# A nanobody against a Bacteroidota cytidine deaminase

An isoleucine sits among charged and polar neighbours on a helix of the target, a cytidine deaminase from Bacteroidota. It offers a nanobody an oily foothold in a largely polar site.

Target sequence: MARKKIIKLILNEYAGPEELSDEDQKLLIEAMHAGSHAYSPYSDFPVGAALRLDTGEIIRGNNRENASFPVSICAEHTAVACAGANYPESVITTIAICARKGKDFTDMPVSPCGKCRQVLSEEEDRAGRKIRVILYGKSRIYVIDGIENLLPLRFSSSALRT

Starting nanobody: QVQLVETGGGLVQAGGSLRLSCVASGGTLIPILMGWFRQAPGKERDFVAGILYIGSVTYYQDSVKGRFTISRDNAKNTVYLQMNSLKPEDTAVYYCKALLRESPTRPTYEFVWGRGTLVTVSS

Folding the sequences together gives this model.
Amino acid sequence: MARKKIIKLILNEYAGPEELSDEDQKLLIEAMHAGSHAYSPYSDFPVGAALRLDTGEIIRGNNRENASFPVSICAEHTAVACAGANYPESVITTIAICARKGKDFTDMPVSPCGKCRQVLSEEEDRAGRKIRVILYGKSRIYVIDGIENLLPLRFSSSALRT
Amino acid sequence: QVQLVETGGGLVQAGGSLRLSCVASGGTLIPILMGWFRQAPGKERDFVAGILYIGSVTYYQDSVKGRFTISRDNAKNTVYLQMNSLKPEDTAVYYCKALLRESPTRPTYEFVWGRGTLVTVSS
């Protein structure tokens, strides 16, 4: 007889950006500005991301689409890669993400795609620290503490140990 | 030095209306977020309504949605809160809060609070 296992996924929901902490508000605004420079001619779905390092530094990212769709890079990944390249010893503490359909922000928060959830999971494993994820939508904002709440049963470096 | 000044508070009977104004003055200002909070006696400040200037998106707490309307006049650096169908539980000091950018050439952010205006709703 199979035994059921229950995994809880937890998020906090807010009505608008002014309910966030002052630092989270600044980070979200940086993500919005990053999205305005996104390259999304094929989807018209620009995404902006901004992450904060433990040093206080803020790194922006946006999606960079390619005619060969698998070559495209998501906003979260561009920010994480830039952080790693420029600040390899630093720890990512927070990332804010927002999307537009054309010029308008999405009504509901848009979660990272599975690839970008895995990118964030690797960063948590590397640093030994949870990342707080802020997902913006016009009607609500989600704040998620730790990638386990976005990527249950995830592939991690522990699976590769012998 | 940026200052926010709230006006329009007062005493009103339940079911009545008030319009609050928040005027920003001083310095060179680039508004990013502006909004209203309220604090009832013995309670924490609660978010009421806000405007994100990027995309002109408005936000409301559920308890005021449909009764309150936030709006802006950029020429006057003013944000308004139109409060209709007021209830005794709306009694509070109402504070304006802004997230501003001080300079176009050095984008540093500043948070500013107003001093508040009292709204009393009698039954």

Every structure and binding outcome here comes from prediction, with nothing measured. Residues are numbered sequentially along each chain, without an antibody numbering scheme. Each round changes the parent sequence, meaning the best nanobody so far.

## Aromatic contacts and their neighbours

Round 1. What happens with I32P and G35A in CDR1, plus Y59F in CDR2?

Result: The combination is predicted to be severely damaging. P32 still meets target I29, but A35 loses glycine's faint contact with target E18. F59, lacking a hydroxyl, gives up the hydrogen bond to target Y136 and the contact with K138. The nanobody shifts, drawing its L33 and F37 off target E18. No single change can be blamed.

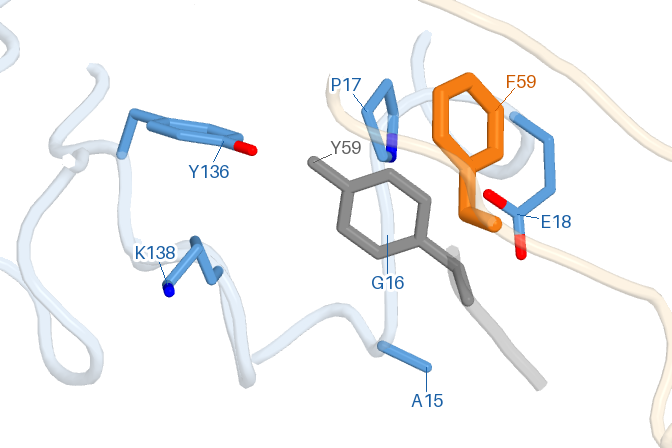
Y59F near target P17, E18, Y136 and K138, with the old side chain gray, the new one orange and target residues blue. These views use one predicted model apiece and draw its polar contacts as dashes; a bond that most other predictions lack is treated as absent in the text.

Round 2. How does L33Q in CDR1 fare with Y109R and F111Y in CDR3?

Result: Together they are predicted to diminish binding sharply, leaving no reliable placement. In the parent sequence, L33 rests on target P17 and E18, while the two rings cover the helix from D22 to E30. Making all three more polar may weaken that packing.

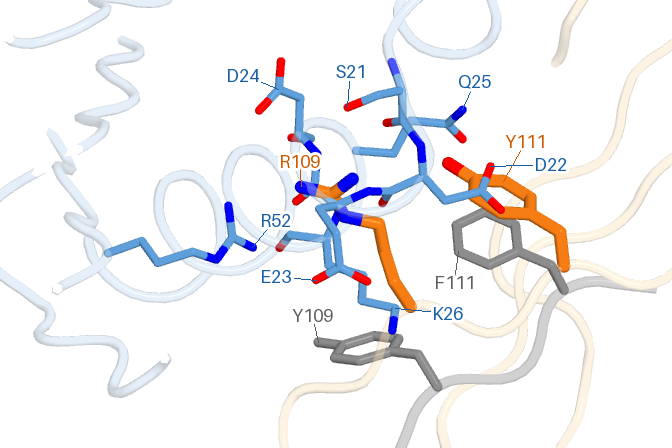
Y109R and F111Y laid onto the parent's pose, near target D22, Q25 and K26.

Round 3. What does I54Y do in CDR2?

Result: It is predicted to be tolerated. Tyrosine keeps target M32 and F105, lets go of I29 and hydrogen bonds to H33, which nanobody R101 now touches too. Gains and losses seem to cancel.

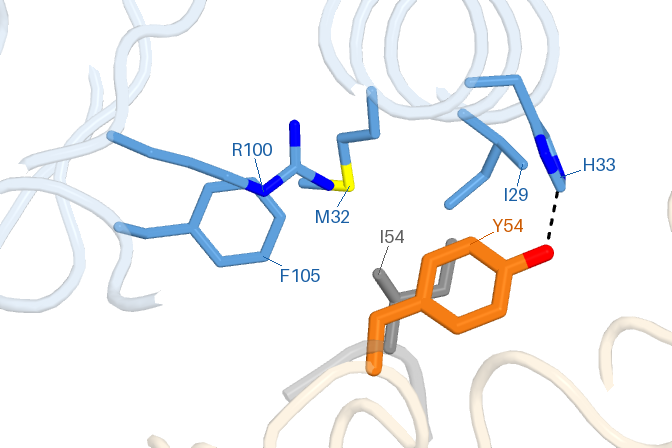
I54Y beside target I29, M32, H33 and F105.

Round 4. What follows from I54L in CDR2 with Y109W and F111L in CDR3?

Result: The set is expected to reduce affinity. L54 trades target I29 for H33. W109 stays on the helix but lacks tyrosine's hydrogen bond to target E30, and the smaller L111 keeps D22 while losing Q25 and K26. The CDR3 losses are plausible causes, though neither is isolated.

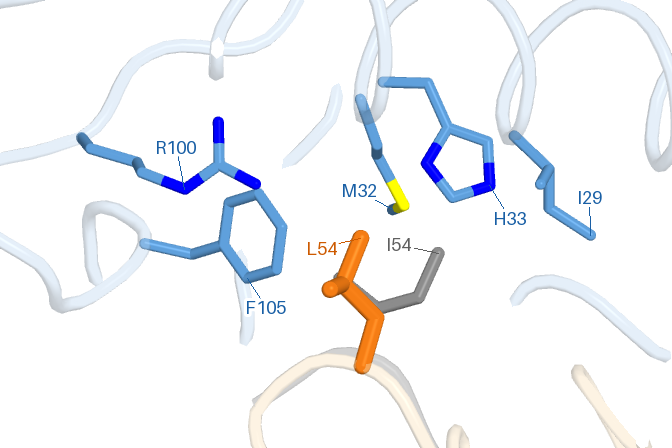
I54L beside target I29, M32, H33 and F105.

Round 5. What is the effect of Y59W in CDR2?

Result: This change is predicted to be highly damaging. Tryptophan lies against target G16, P17 and E18, abandoning K138 and the hydrogen bond to Y136. Nanobody Q61 also loses its bond to target E19. The spot appears to suit tyrosine's size and hydroxyl.

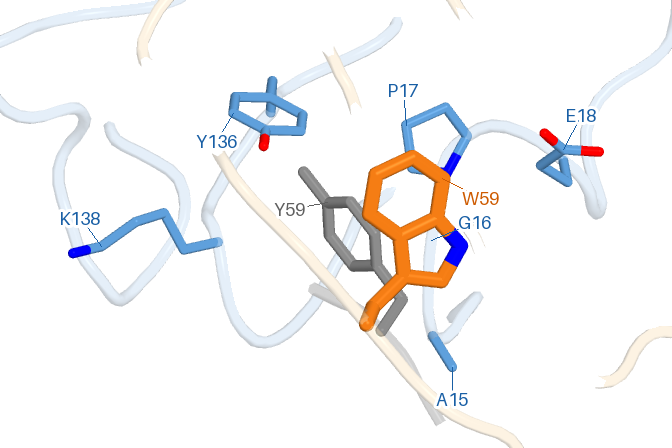
Y59W among target G16, P17, E18, Y136 and K138.

## Along the target helix

Round 6. How does L99E in CDR3 turn out?

Result: Affinity is expected to be greatly reduced, and the complex cannot be modelled with confidence. Leucine only grazes target I29, but a carboxylate there may be shielded from water beside a nonpolar side chain, a costly arrangement.

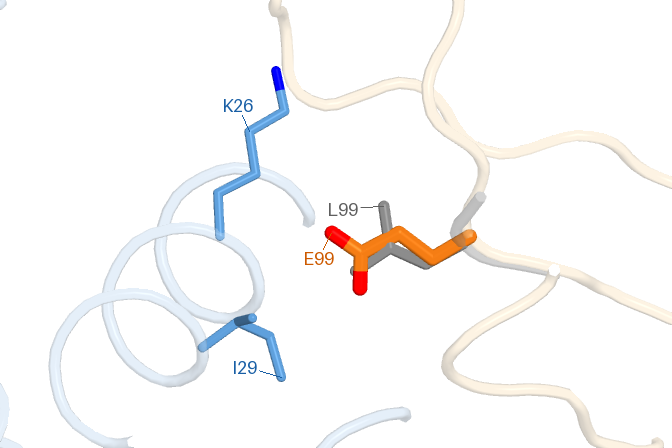
L99E laid onto the parent's pose, near target K26 and I29.

Round 7. What if L99E comes with I32L in CDR1 and V57L in CDR2?

Result: Again the changes are predicted to diminish binding sharply, with the placement uncertain. I32 normally touches target I29, and V57 touches K138. Since L99E alone has a similar effect, little can be learned about either new leucine.

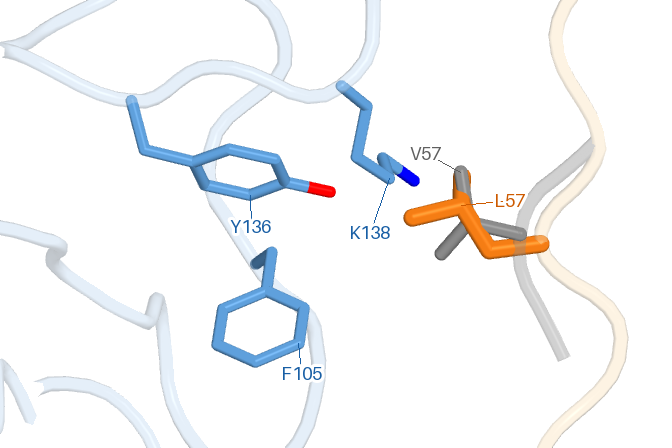
V57L laid onto the parent's pose, near target F105, Y136 and K138.

Round 8. What about L99I in CDR3?

Result: It is predicted to be damaging. Isoleucine meets target Q25 in place of leucine's light touch on I29. Its branch next to the backbone may fit poorly, so being nonpolar seems insufficient here.

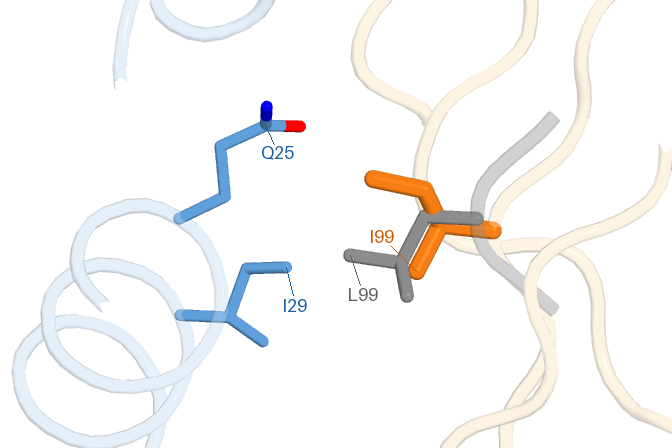
L99I near target Q25 and I29.

Round 9. How does L52V in CDR2 combine with K97H and F111Y in CDR3?

Result: The trio is expected to reduce affinity substantially. V52 retains target M32, and Y111 adds hydrogen bonds to target Q25 and the D22 backbone. However, the shorter, mostly neutral H97 loses lysine's salt bridge to target D22, and the nanobody shifts, giving up contacts at target P17, E19 and K138. The lost charge pair is a likely contributor.

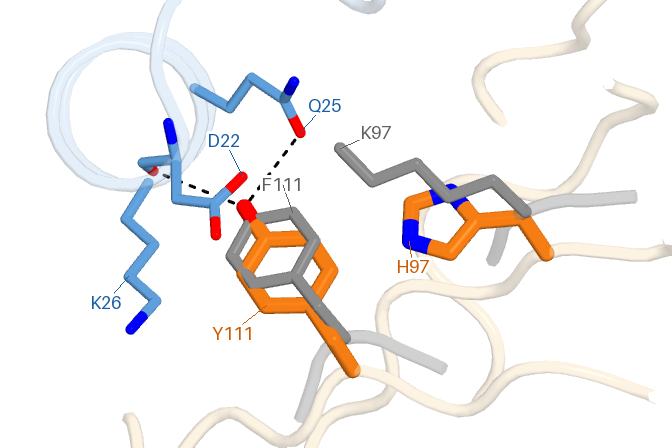
F111Y and K97H facing target D22, Q25 and K26.

Round 10. What comes of L52F in CDR2?

Result: It is predicted to diminish binding. Leucine touches target M32, whereas phenylalanine also reaches P17, I29 and Y136. These broader contacts do not explain the outcome, though the ring may crowd the interface.

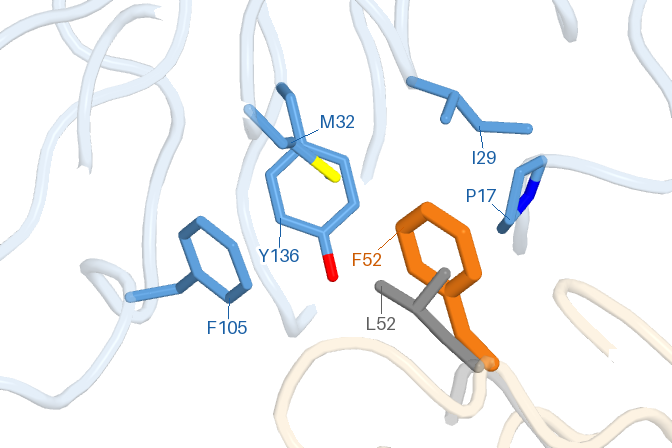
L52F among target P17, I29, M32, F105 and Y136.

Round 11. How does L99M in CDR3 fare?

Result: It is predicted to be advantageous and joins the parent sequence. Where leucine just brushes target I29, methionine lies along Q25, K26 and I29. A flexible, unbranched, nonpolar chain apparently follows this helix better than the branched or charged alternatives tried.

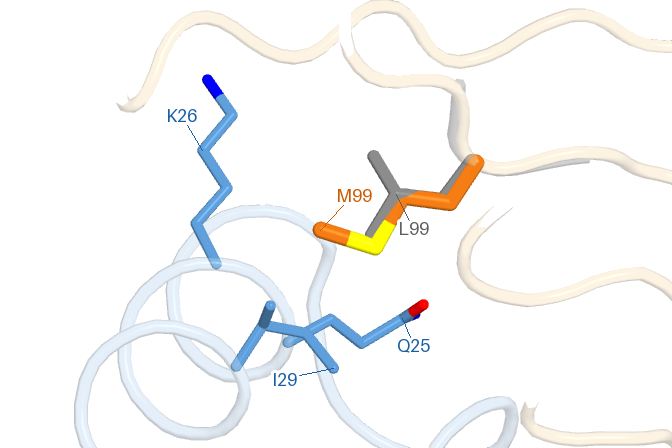
L99M alongside target Q25, K26 and I29.

Round 12. What does S103R do in CDR3?

Result: The change is predicted to be tolerated and is not carried forward. Neither serine nor arginine makes lasting contact with the target, so the added charge probably faces solvent.

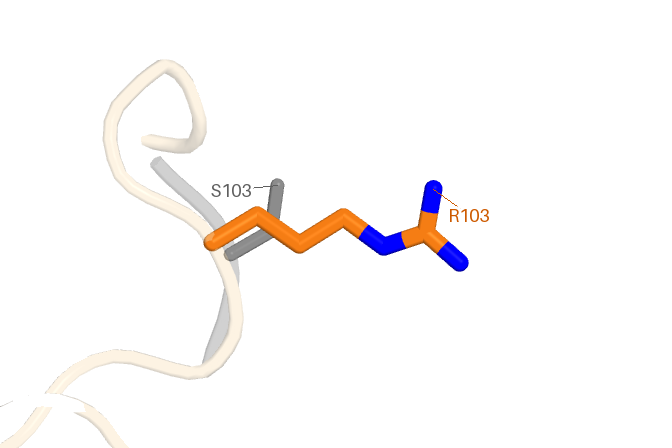
S103R, with no target residue close enough to be drawn.

## CDR2 and the flanking loops

Round 13. What happens when Y59F in CDR2 joins Y109M and F111P in CDR3?

Result: They are predicted to be severely damaging, and no dependable binding mode emerges. The changes remove the hydroxyls that bond to target Y136 and E30, along with the rings lying on the helix. Proline may also distort the nanobody backbone.

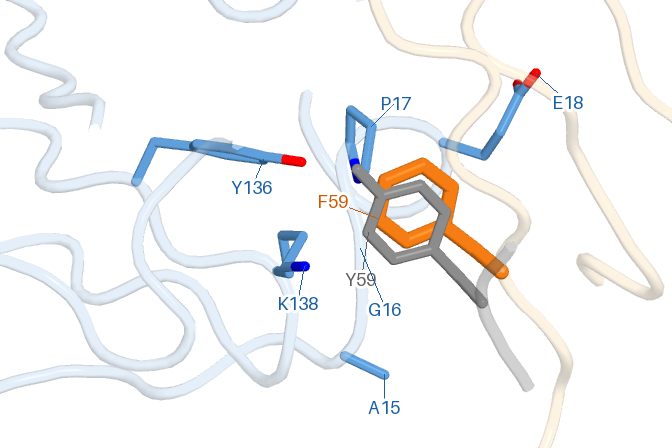
Y59F near target G16, P17, Y136 and K138.

Round 14. What is the effect of G50K in CDR2?

Result: It is expected to reduce affinity greatly, leaving the nanobody's position unresolved. Glycine sits at the fringe of target E18. Although lysine carries the complementary charge, there is probably no room for it.

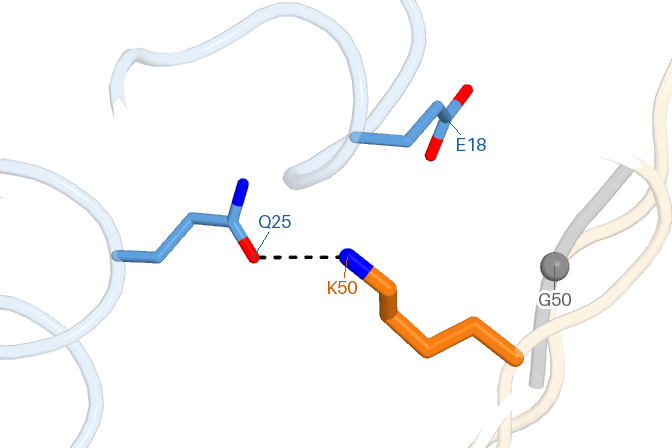
G50K near target E18 and Q25.

Round 15. How do I54E, G55E and V57I in CDR2 fare together?

Result: They are predicted to boost binding, and all enter the parent sequence. E54 gives up target I29, M32 and F105, while position 55 stays out of contact. The larger I57 keeps target K138 and gains F105. Elsewhere, nanobody L33 reaches target I29, the I51 backbone hydrogen bonds to target E18, and D62 forms a salt bridge with target R140. The loop may settle more snugly, but no change earns the credit alone.

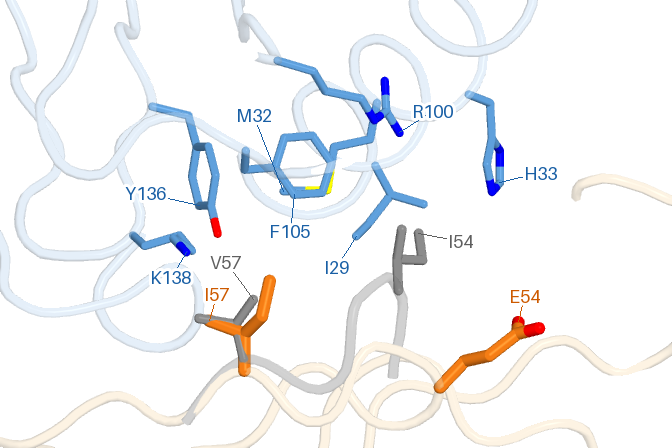
V57I and I54E near target I29, M32, F105 and K138.

Round 16. What follows from L33F in CDR1, I51L in CDR2 and Y109I in CDR3?

Result: The set is predicted to diminish binding steeply, with no trustworthy model of the complex. Phenylalanine may crowd L33's place against target P17, E18 and I29, and I109 cannot supply the hydrogen bond to target E30. I51 bonds to target E18 through its backbone, so leucine's effect is unclear.

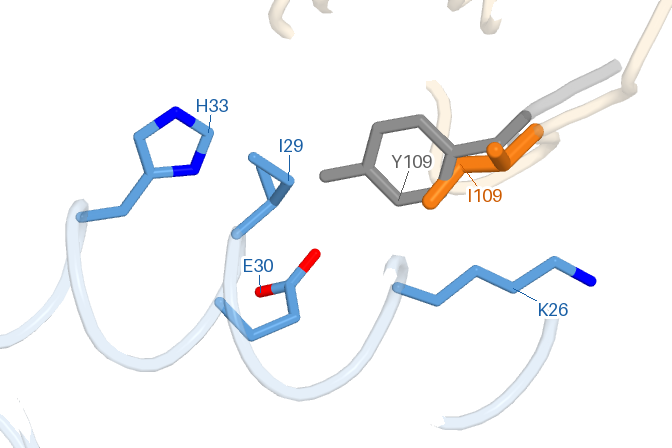
Y109I laid onto the parent's pose, near target K26, I29 and E30.

## The whole interface

The best design carries I54E, G55E, V57I and L99M. It is predicted to bind far better than the starting nanobody, with a confidently modelled interface.

Final nanobody: QVQLVETGGGLVQAGGSLRLSCVASGGTLIPILMGWFRQAPGKERDFVAGILYEESITYYQDSVKGRFTISRDNAKNTVYLQMNSLKPEDTAVYYCKAMLRESPTRPTYEFVWGRGTLVTVSS

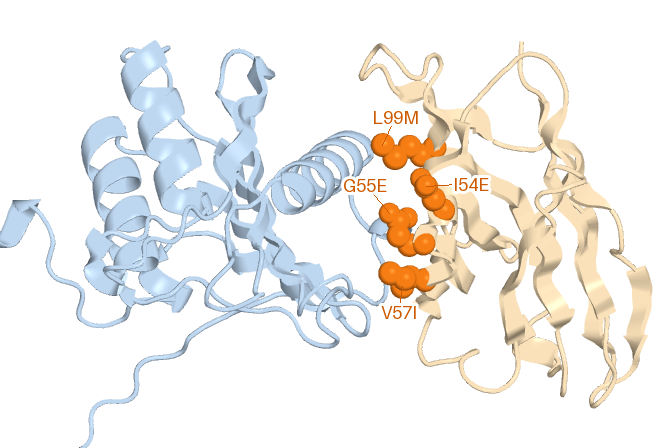
The final complex, with the target pale blue, the nanobody pale orange and side chains that differ from the start as orange spheres.

## What this target wants

Along the target helix, the predictions favor a flexible, nonpolar methionine at nanobody position 99, with aliphatic I32 and L33 also meeting target I29. They support keeping Y109 for its ring and its bond to target E30, F111 against target D22 to K26, and K97 paired with target D22, although these are only changed in combinations.

On the other side, they favor tyrosine at 59, bonded to target Y136, leucine at 52 against target M32, and glycine at 50. I57 covers target F105 and K138, with acidic E54 and E55 beside it. Framework F37 and F47 shelter target E18, while Q61 and D62 partner target E19 and R140. Positions 54 and 103 appear more forgiving.

The predictions argue against glutamate or isoleucine at 99, lysine at 50, phenylalanine at 52, tryptophan at 59, and combinations that strip away the tyrosine hydrogen bonds or the K97 salt bridge.